Side-chain replacements in a minibinder against an Amphibacillus Spo0B domain-containing protein

Target sequence: MDEKEIVNLLRHYRHDWSNDLQVIMGYAQMGKLDKVQQKSAEVAERLMREQQFQNMDLPATILKLMRLNNLETGIRWEPVIEIVEPPIINDHQLAHLVESVHQIISKYLMNSMLYHGTIKFQQFKKQPFRLILEINQALKDLTVLIDELTATDYRIQIVSAQEERLVVVWEAD

Starting binder, 79 residues: MKSIEDIFDDYLDSQNAILPTYRRRIRSRRDDDDDDDDRIVLDLINGIFSSHLALLQDLKSLVDDLEDEEDDRRRRRRR

Structure prediction before any mutation:
Amino acid sequence: MDEKEIVNLLRHYRHDWSNDLQVIMGYAQMGKLDKVQQKSAEVAERLMREQQFQNMDLPATILKLMRLNNLETGIRWEPVIEIVEPPIINDHQLAHLVESVHQIISKYLMNSMLYHGTIKFQQFKKQPFRLILEINQALKDLTVLIDELTATDYRIQIVSAQEERLVVVWEAD
Amino acid sequence: MKSIEDIFDDYLDSQNAILPTYRRRIRSRRDDDDDDDDRIVLDLINGIFSSHLALLQDLKSLVDDLEDEEDDRRRRRRR
């Protein structure tokens, strides 16, 4: 990520936080101190969860996902961390995989819909690393999407493919 | 107890140091591993998040203090 991309990412975060602060200050000016506390706690909890994700020892993958979430491609990925020991995975390989799967799925979104997915990073003791992506919303041309995903990497398995549910698992060797 | 001015001054100071800190680390890193750049960028972003969390915690503490003052005022008026 070059300096221009970093500045752009920081601008988006600062813009969102300025909006949050304006809401908090508005409540304070109206004397609604319970709303100030509620909104501040809500924002702080969100930030703490994002820092837990940032502390995962996969910096290239983390930065890739943050960039993808910032590009307004129609999918917002929520990270879920299930790592009980240092992940056994090549970071740049994983970053490339995340981008490839994101780009493929992005071609099959219904028009004018914002999609929300989860992306799980899993490393259990004496197990291979797993990446698990889940979307619980309808996708276009599901059969074509599945064929394209499995053609991308032999380690991709489609665990669920239903009208409003896609679960993709990638397992490291 | 920090004043509201001190809270925002501390926040702005930490936010304004972020890019200069990044530029110093990038200039002084070893040239033999580009993967260290990703770590430096992620530390920068985490620092920004930590700065904003500190602001929110300071604002919460200020609100707690103001509520305590209001409760004390109410008790005195009930005499």
């Amino acid at each position: 990520m070059d300096e221009k991309e970093i500045v752009n990412l920081l601008r988006h975060y600062r813009h969102d936080w300025s909006n949050d602060l304006q809401v908090i200050m508005g409540y304070a000016q109206m004397g609604k101190l319970d709303k100030v506390q509620q909104k501040s706690a809500e924002v702080a909890e969100r930030l703490m969860r994002e820092q837990q994700f940032q502390n995962m020892d996969l910096p290239a993958t983390i930065l890739k996902l943050m960039r993808l979430n910032n590009l307004e491609t129609g999918i917002r990925w929520e990270p879920v961390i299930e790592i009980v020991e240092p992940p056994i995975i090549n970071d740049h390989q994983l970053a490339h995989l995340v981008e490839s799967v994101h780009q493929i799925i992005s071609k099959y979104l219904m028009n004018s819909m914002l999609y929300h997915g989860t992306i799980k990073f899993q490393q259990f003791k004496k197990q291979p690393f797993r990446l698990i992506l889940e979307i619980n919303q309808a996708l276009k041309d599901l059969t074509v999407l599945i064929d394209e995903l499995t053609a991308t990497d032999y380690r991709i398995q489609i665990v669920s493919a239903q009208e409003e549910r896609l679960v993709v698992v990638w397992e490291a060797d | 107890m920090k004043s509201i001015e001190d809270i925002f001054d501390d926040y702005l100071d930490s936010q304004n140091a972020i890019l200069p800190t990044y530029r110093r680390r990038i200039r002084s890193r070893r040239d033999d591993d580009d993967d260290d750049d990703d770590r430096i960028v992620l530390d920068l972003i985490n620092g920004i998040f930590s700065s904003h969390l500190a602001l929110l915690q300071d604002l919460k503490s200020l609100v707690d203090d103001l509520e305590d003052e209001e409760d004390d005022r109410r008790r005195r008026r009930r005499r």

The site on this Spo0B domain-containing protein is mostly helical. The binder's second helix lies along nonpolar target residues such as L33, W17, L47 and L63, with polar Q37, Q51 and D57 alongside, while its first helix reaches the target's N-terminal region. All structures and outcomes here come from computational prediction, and no binding has been measured. Each design is compared with its parent, the best design so far, beginning with the starting binder.

1. Q: What follows from D to Q at position 35, S to K at 50 and V to I at 63? A: The design ranks about level with the parent, which stays. Hydrogen bonds to target H92 and Q51 disappear, and binder I63 keeps target V36 and Q37 but loses L33. These losses appear tolerable in combination.

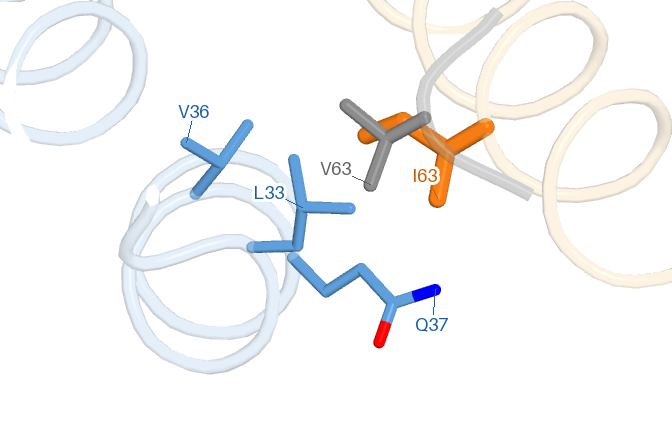
V to I at position 63 near target L33, V36 and Q37, with the old side chain gray, the new one orange and target residues blue. Here and below, any dashes link polar atoms that lie close in one sampled model; the text goes by what most predictions agree on, which may be fewer bonds.

2. Q: What about R to L at position 23, F to R at 49 and V to A at 63? A: Predicted affinity hardly changes, and the parent stays. The salt bridge to target E3 goes. Binder R49 gives up the rings of target Y13 and W17 but forms a salt bridge with E50 and a hydrogen bond to Q54, so polar gains may offset the losses.

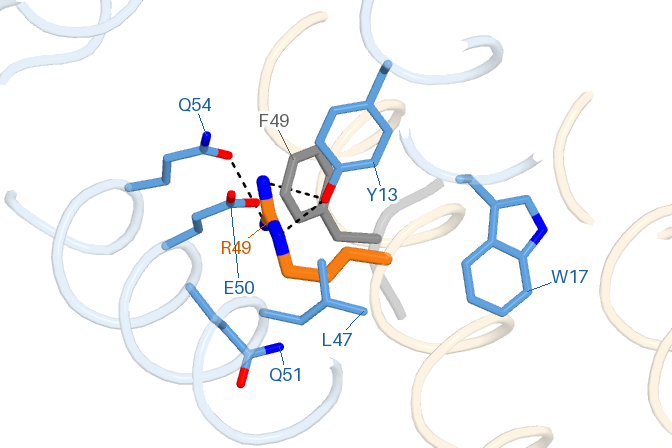
F to R at position 49, with target Y13, W17, E50 and Q54.

3. Q: How does D to S at position 38 fare? A: It ranks lower and is dropped. Binder D38 rests against target P59, A60 and L63. Serine may be too short to fill that space, but the new complex is too uncertain to confirm this.

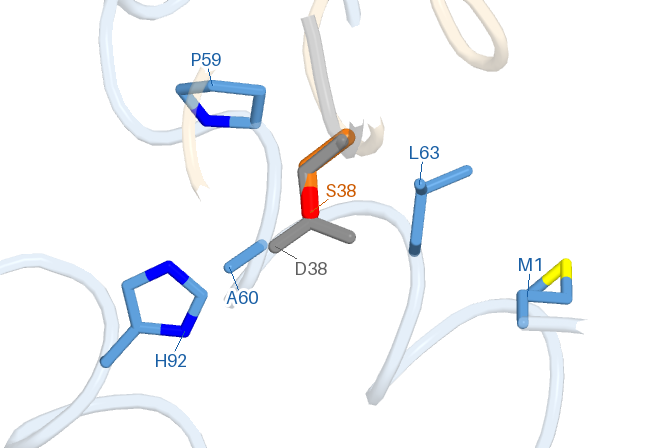
D to S at position 38, with target P59, A60 and L63.

4. Q: What comes of L to H at position 42, F to V at 49 and E to L at 67? A: The set is predicted to impair binding, and the binder cannot be placed reliably. In the parent, L42 meets target P59 and I62, and F49 meets target Y13, W17 and L47. Polar histidine and smaller valine could weaken this packing, though no single replacement can be blamed.

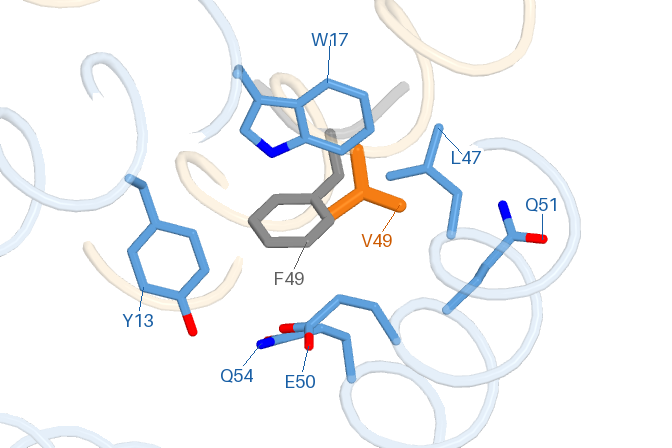
F to V at position 49, with target Y13, W17 and L47.

5. Q: What happens with V to G at position 41, N to D at 46 and F to R at 49? A: The predicted effect is roughly neutral, so the parent stays. Glycine only grazes target I6 and L63, while aspartate retains hydrogen bonding to target Q51. Arginine pairs with target E50 and hydrogen-bonds to Y13 and Q54, perhaps compensating for the lost packing.

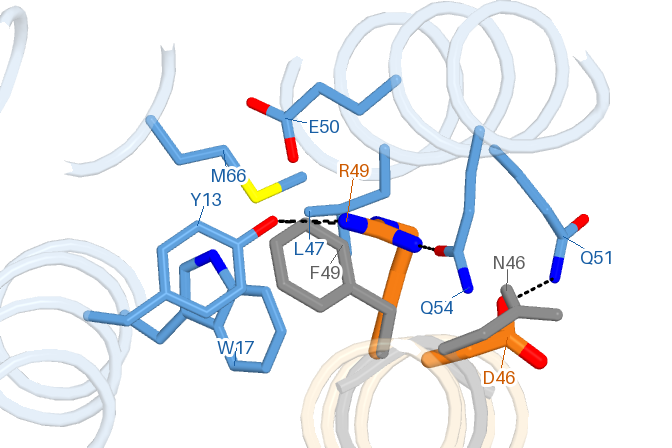
F to R at position 49 and N to D at 46, with target Y13, E50, Q51 and Q54.

6. Q: What does Y to K at position 22 do? A: Predicted affinity decreases, and no dependable arrangement of the complex emerges. The parent's tyrosine lies against target E3 and I6. Lysine could in principle pair with that glutamate, but the broad ring seems more useful here.

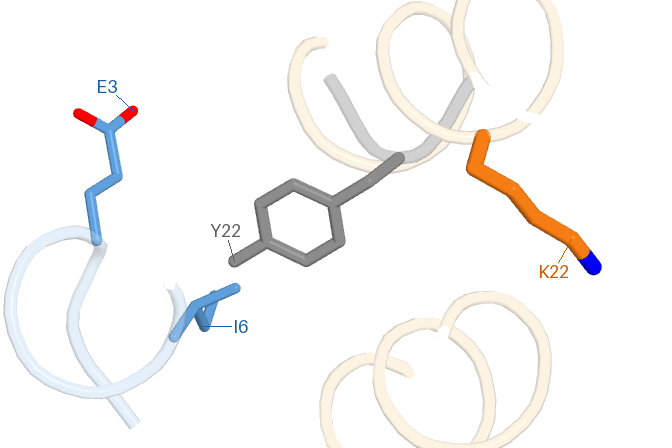
Y to K at position 22, with target E3 and I6.

7. Q: How does E to G at position 67 fare? A: It ranks about the same and is not kept. Glutamate touches target L33, whereas glycine makes no lasting contact, suggesting that the glutamate contributes little overall.

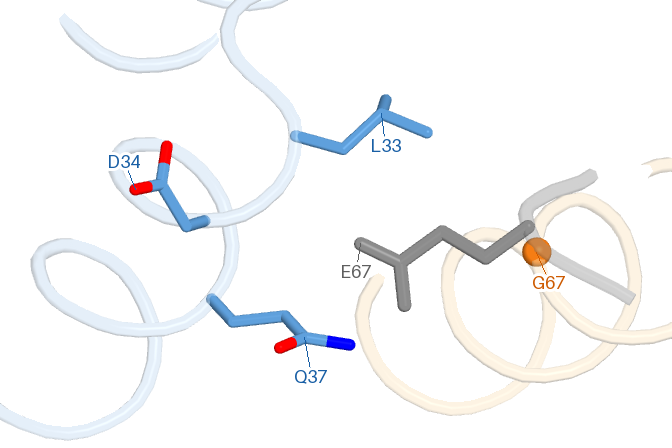
E to G at position 67, with target L33, D34 and Q37.

8. Q: What does E to K at position 67 do? A: Predicted affinity increases greatly, and this design becomes the parent. Lysine still touches target L33 and adds a salt bridge to D34 and a hydrogen bond to Q37. Since simply removing the acid changes little, these new partnerships probably explain the gain. Elsewhere, binder Y11 gains target W17 and binder L42 gains target M66, while some contacts with target V7, L9 and R14 lapse.

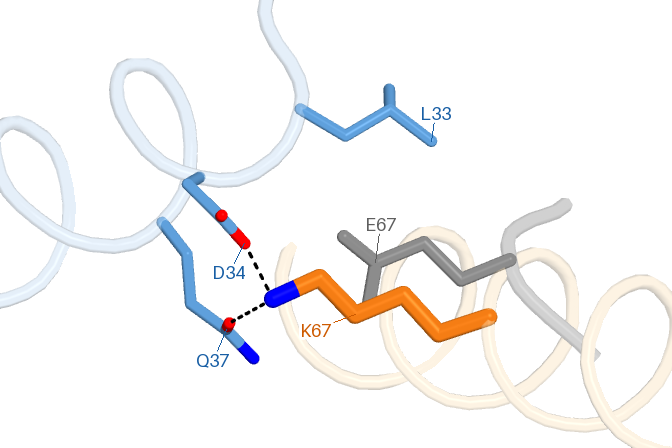
E to K at position 67, with target L33, D34 and Q37.

9. Q: What follows from I to S at position 26, N to D at 46 and L to V at 66? A: The design ranks far lower. Position 26 has no stable target contact before or after, aspartate keeps the hydrogen bonds to target Q51 with less packing, and valine still meets target L33. Binder Y11 and L42 lose target W17 and M66, respectively, but the contacts do not single out a cause.

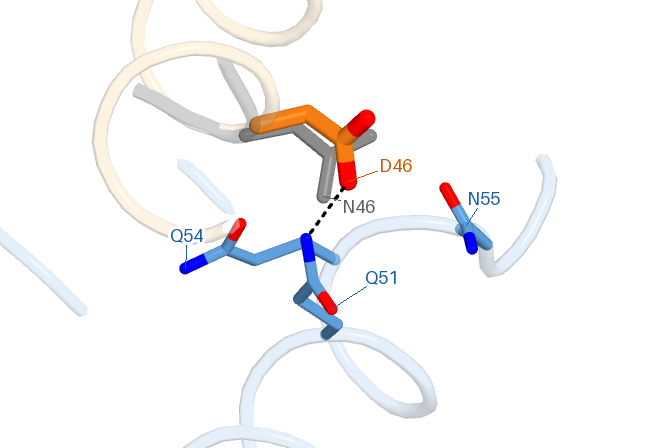
N to D at position 46, with target Q51, Q54 and N55.

10. Q: What about H to V at position 52? A: The design is predicted to bind more weakly. Valine keeps histidine's contact with target W17 and adds L21 and L47, yet binder Y11 loses its hydrogen bond and packing with that tryptophan. Extra nonpolar contact may come at the cost of a better arrangement nearby.

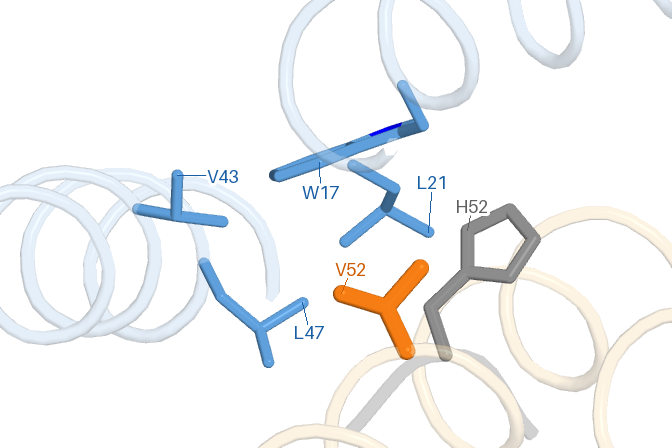
H to V at position 52, with target W17, L21 and L47.

11. Q: What comes of Y to W at position 11, L to I at 53 and K to I at 60? A: The set is predicted to improve binding, and all three pass into the new parent. Binder K60 has no settled partner, whereas I60 nestles against target Q37, S40 and A41, with a backbone hydrogen bond to Q37. Binder W11 meets target W17 without tyrosine's hydrogen bond, and binder I53 keeps target L47 and M48 but loses A44. The new packing at 60 is a plausible contributor, although it is not tested alone.

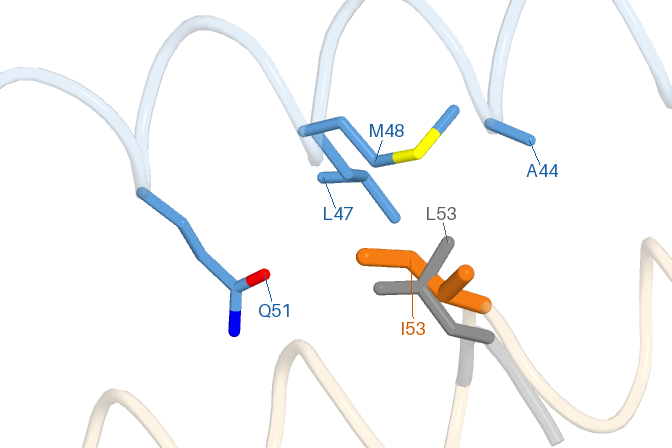
L to I at position 53, with target A44, L47 and M48.

12. Q: How does I to S at position 26 fare alone? A: The predicted effect is strongly negative. Neither side chain holds a contact with the target, and small shifts elsewhere, such as binder L42 leaving target L63, do not readily explain so large a drop.

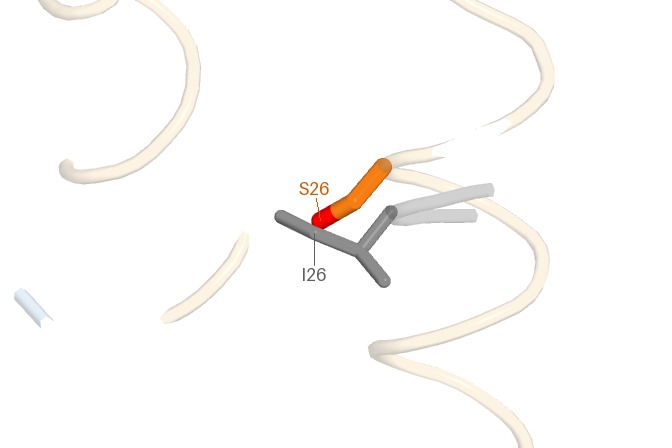
I to S at position 26, with no target residue near enough to show.

13. Q: What if I to S at position 26 comes with R to L at 23 and S to N at 50? A: Predicted affinity is about unchanged, and the parent stays. Positions 23 and 26 make no persistent target contact, and asparagine preserves serine's hydrogen bond to target Q51. The cost of serine at 26 thus appears to depend on its companions, for reasons the contacts do not reveal.

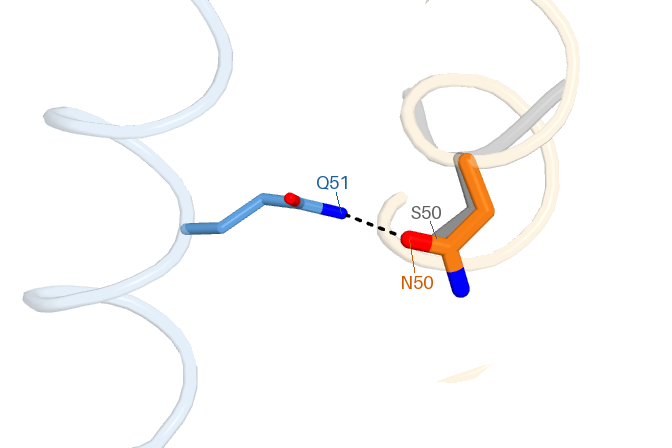
S to N at position 50, with target Q51.

14. Q: What happens with I to L at position 53, I to L at 60 and K to G at 67? A: The design is predicted to bind much more weakly. Binder L53 regains target A44, binder L60 loses target A41, and glycine forfeits the bonds to target D34 and Q37. Losing lysine probably matters most, given design 8, though the leucines may contribute.

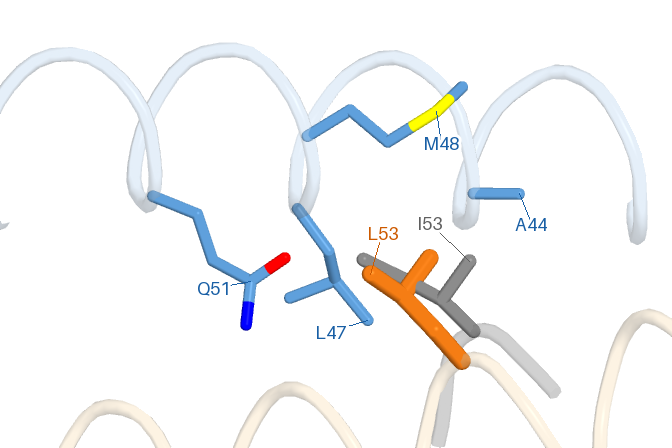
I to L at position 53, with target A44, L47 and M48.

15. Q: What does F to R at position 49 do alone? A: Predicted affinity decreases sharply. Arginine again bonds with target E50 and Q54, but packing with target Y13 goes, and binder N46 loses hydrogen bonds to target Q51 and Q54. Arginine may compete with that asparagine for target Q54. Designs 2 and 5 tolerate it, but they carry other replacements and their parent lacks this asparagine–glutamine bond.

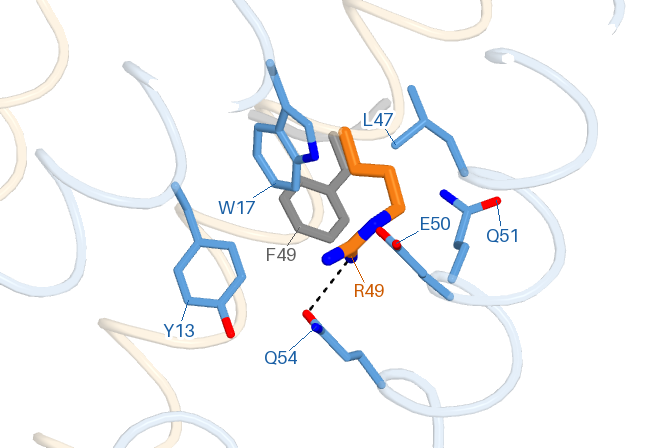
F to R at position 49, with target Y13, E50, Q51 and Q54.

16. Q: What follows from L to V at position 42, F to R at 49 and H to L at 52? A: The design ranks lower. The shorter valine misses target M66, and arginine trades target Y13 for W17, L47 and a salt bridge to E50, while binder N46 again loses hydrogen bonds. Leucine adds target L21 and L47, much as valine does in design 10. The individual effects cannot be separated.

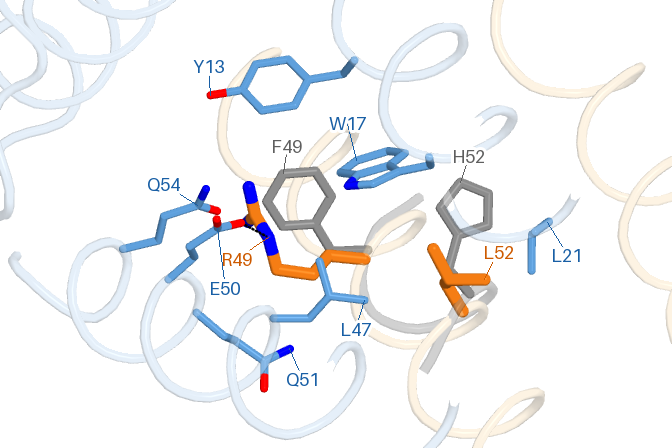
F to R at position 49 and H to L at 52, with target Y13, W17, L21, L47 and E50.

The best is design 11, which ranks far higher than the start. It carries Y to W at position 11, L to I at 53, K to I at 60 and E to K at 67.

Final sequence: MKSIEDIFDDWLDSQNAILPTYRRRIRSRRDDDDDDDDRIVLDLINGIFSSHIALLQDLISLVDDLKDEEDDRRRRRRR

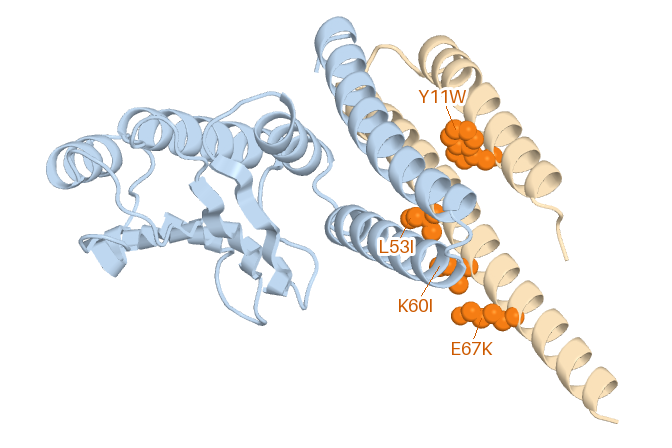
The final complex, with the target pale blue, the binder pale orange and side chains that differ from the start as orange spheres.

For this target, the predictions most clearly favor lysine at binder position 67, facing target D34 and Q37. They also favor binder W11, I53 and I60 as a group, covering target W17, L47, M48 and the patch around A41. Along the second helix, they support keeping aspartate at 38 and leucine at 42 against target P59 and L63, asparagine at 46 for target Q51 and Q54, phenylalanine at 49 against target Y13, and histidine at 52 beside target W17. In the first helix, tyrosine at 22 and isoleucine at 26 are the safer choices.

The predictions disfavor lysine at 22, serine at 38 and valine at 52, as well as serine at 26 or arginine at 49 introduced alone into the final design. An added salt bridge or nonpolar contact is not by itself a sign of tighter predicted binding, because neighboring interactions can be lost in exchange.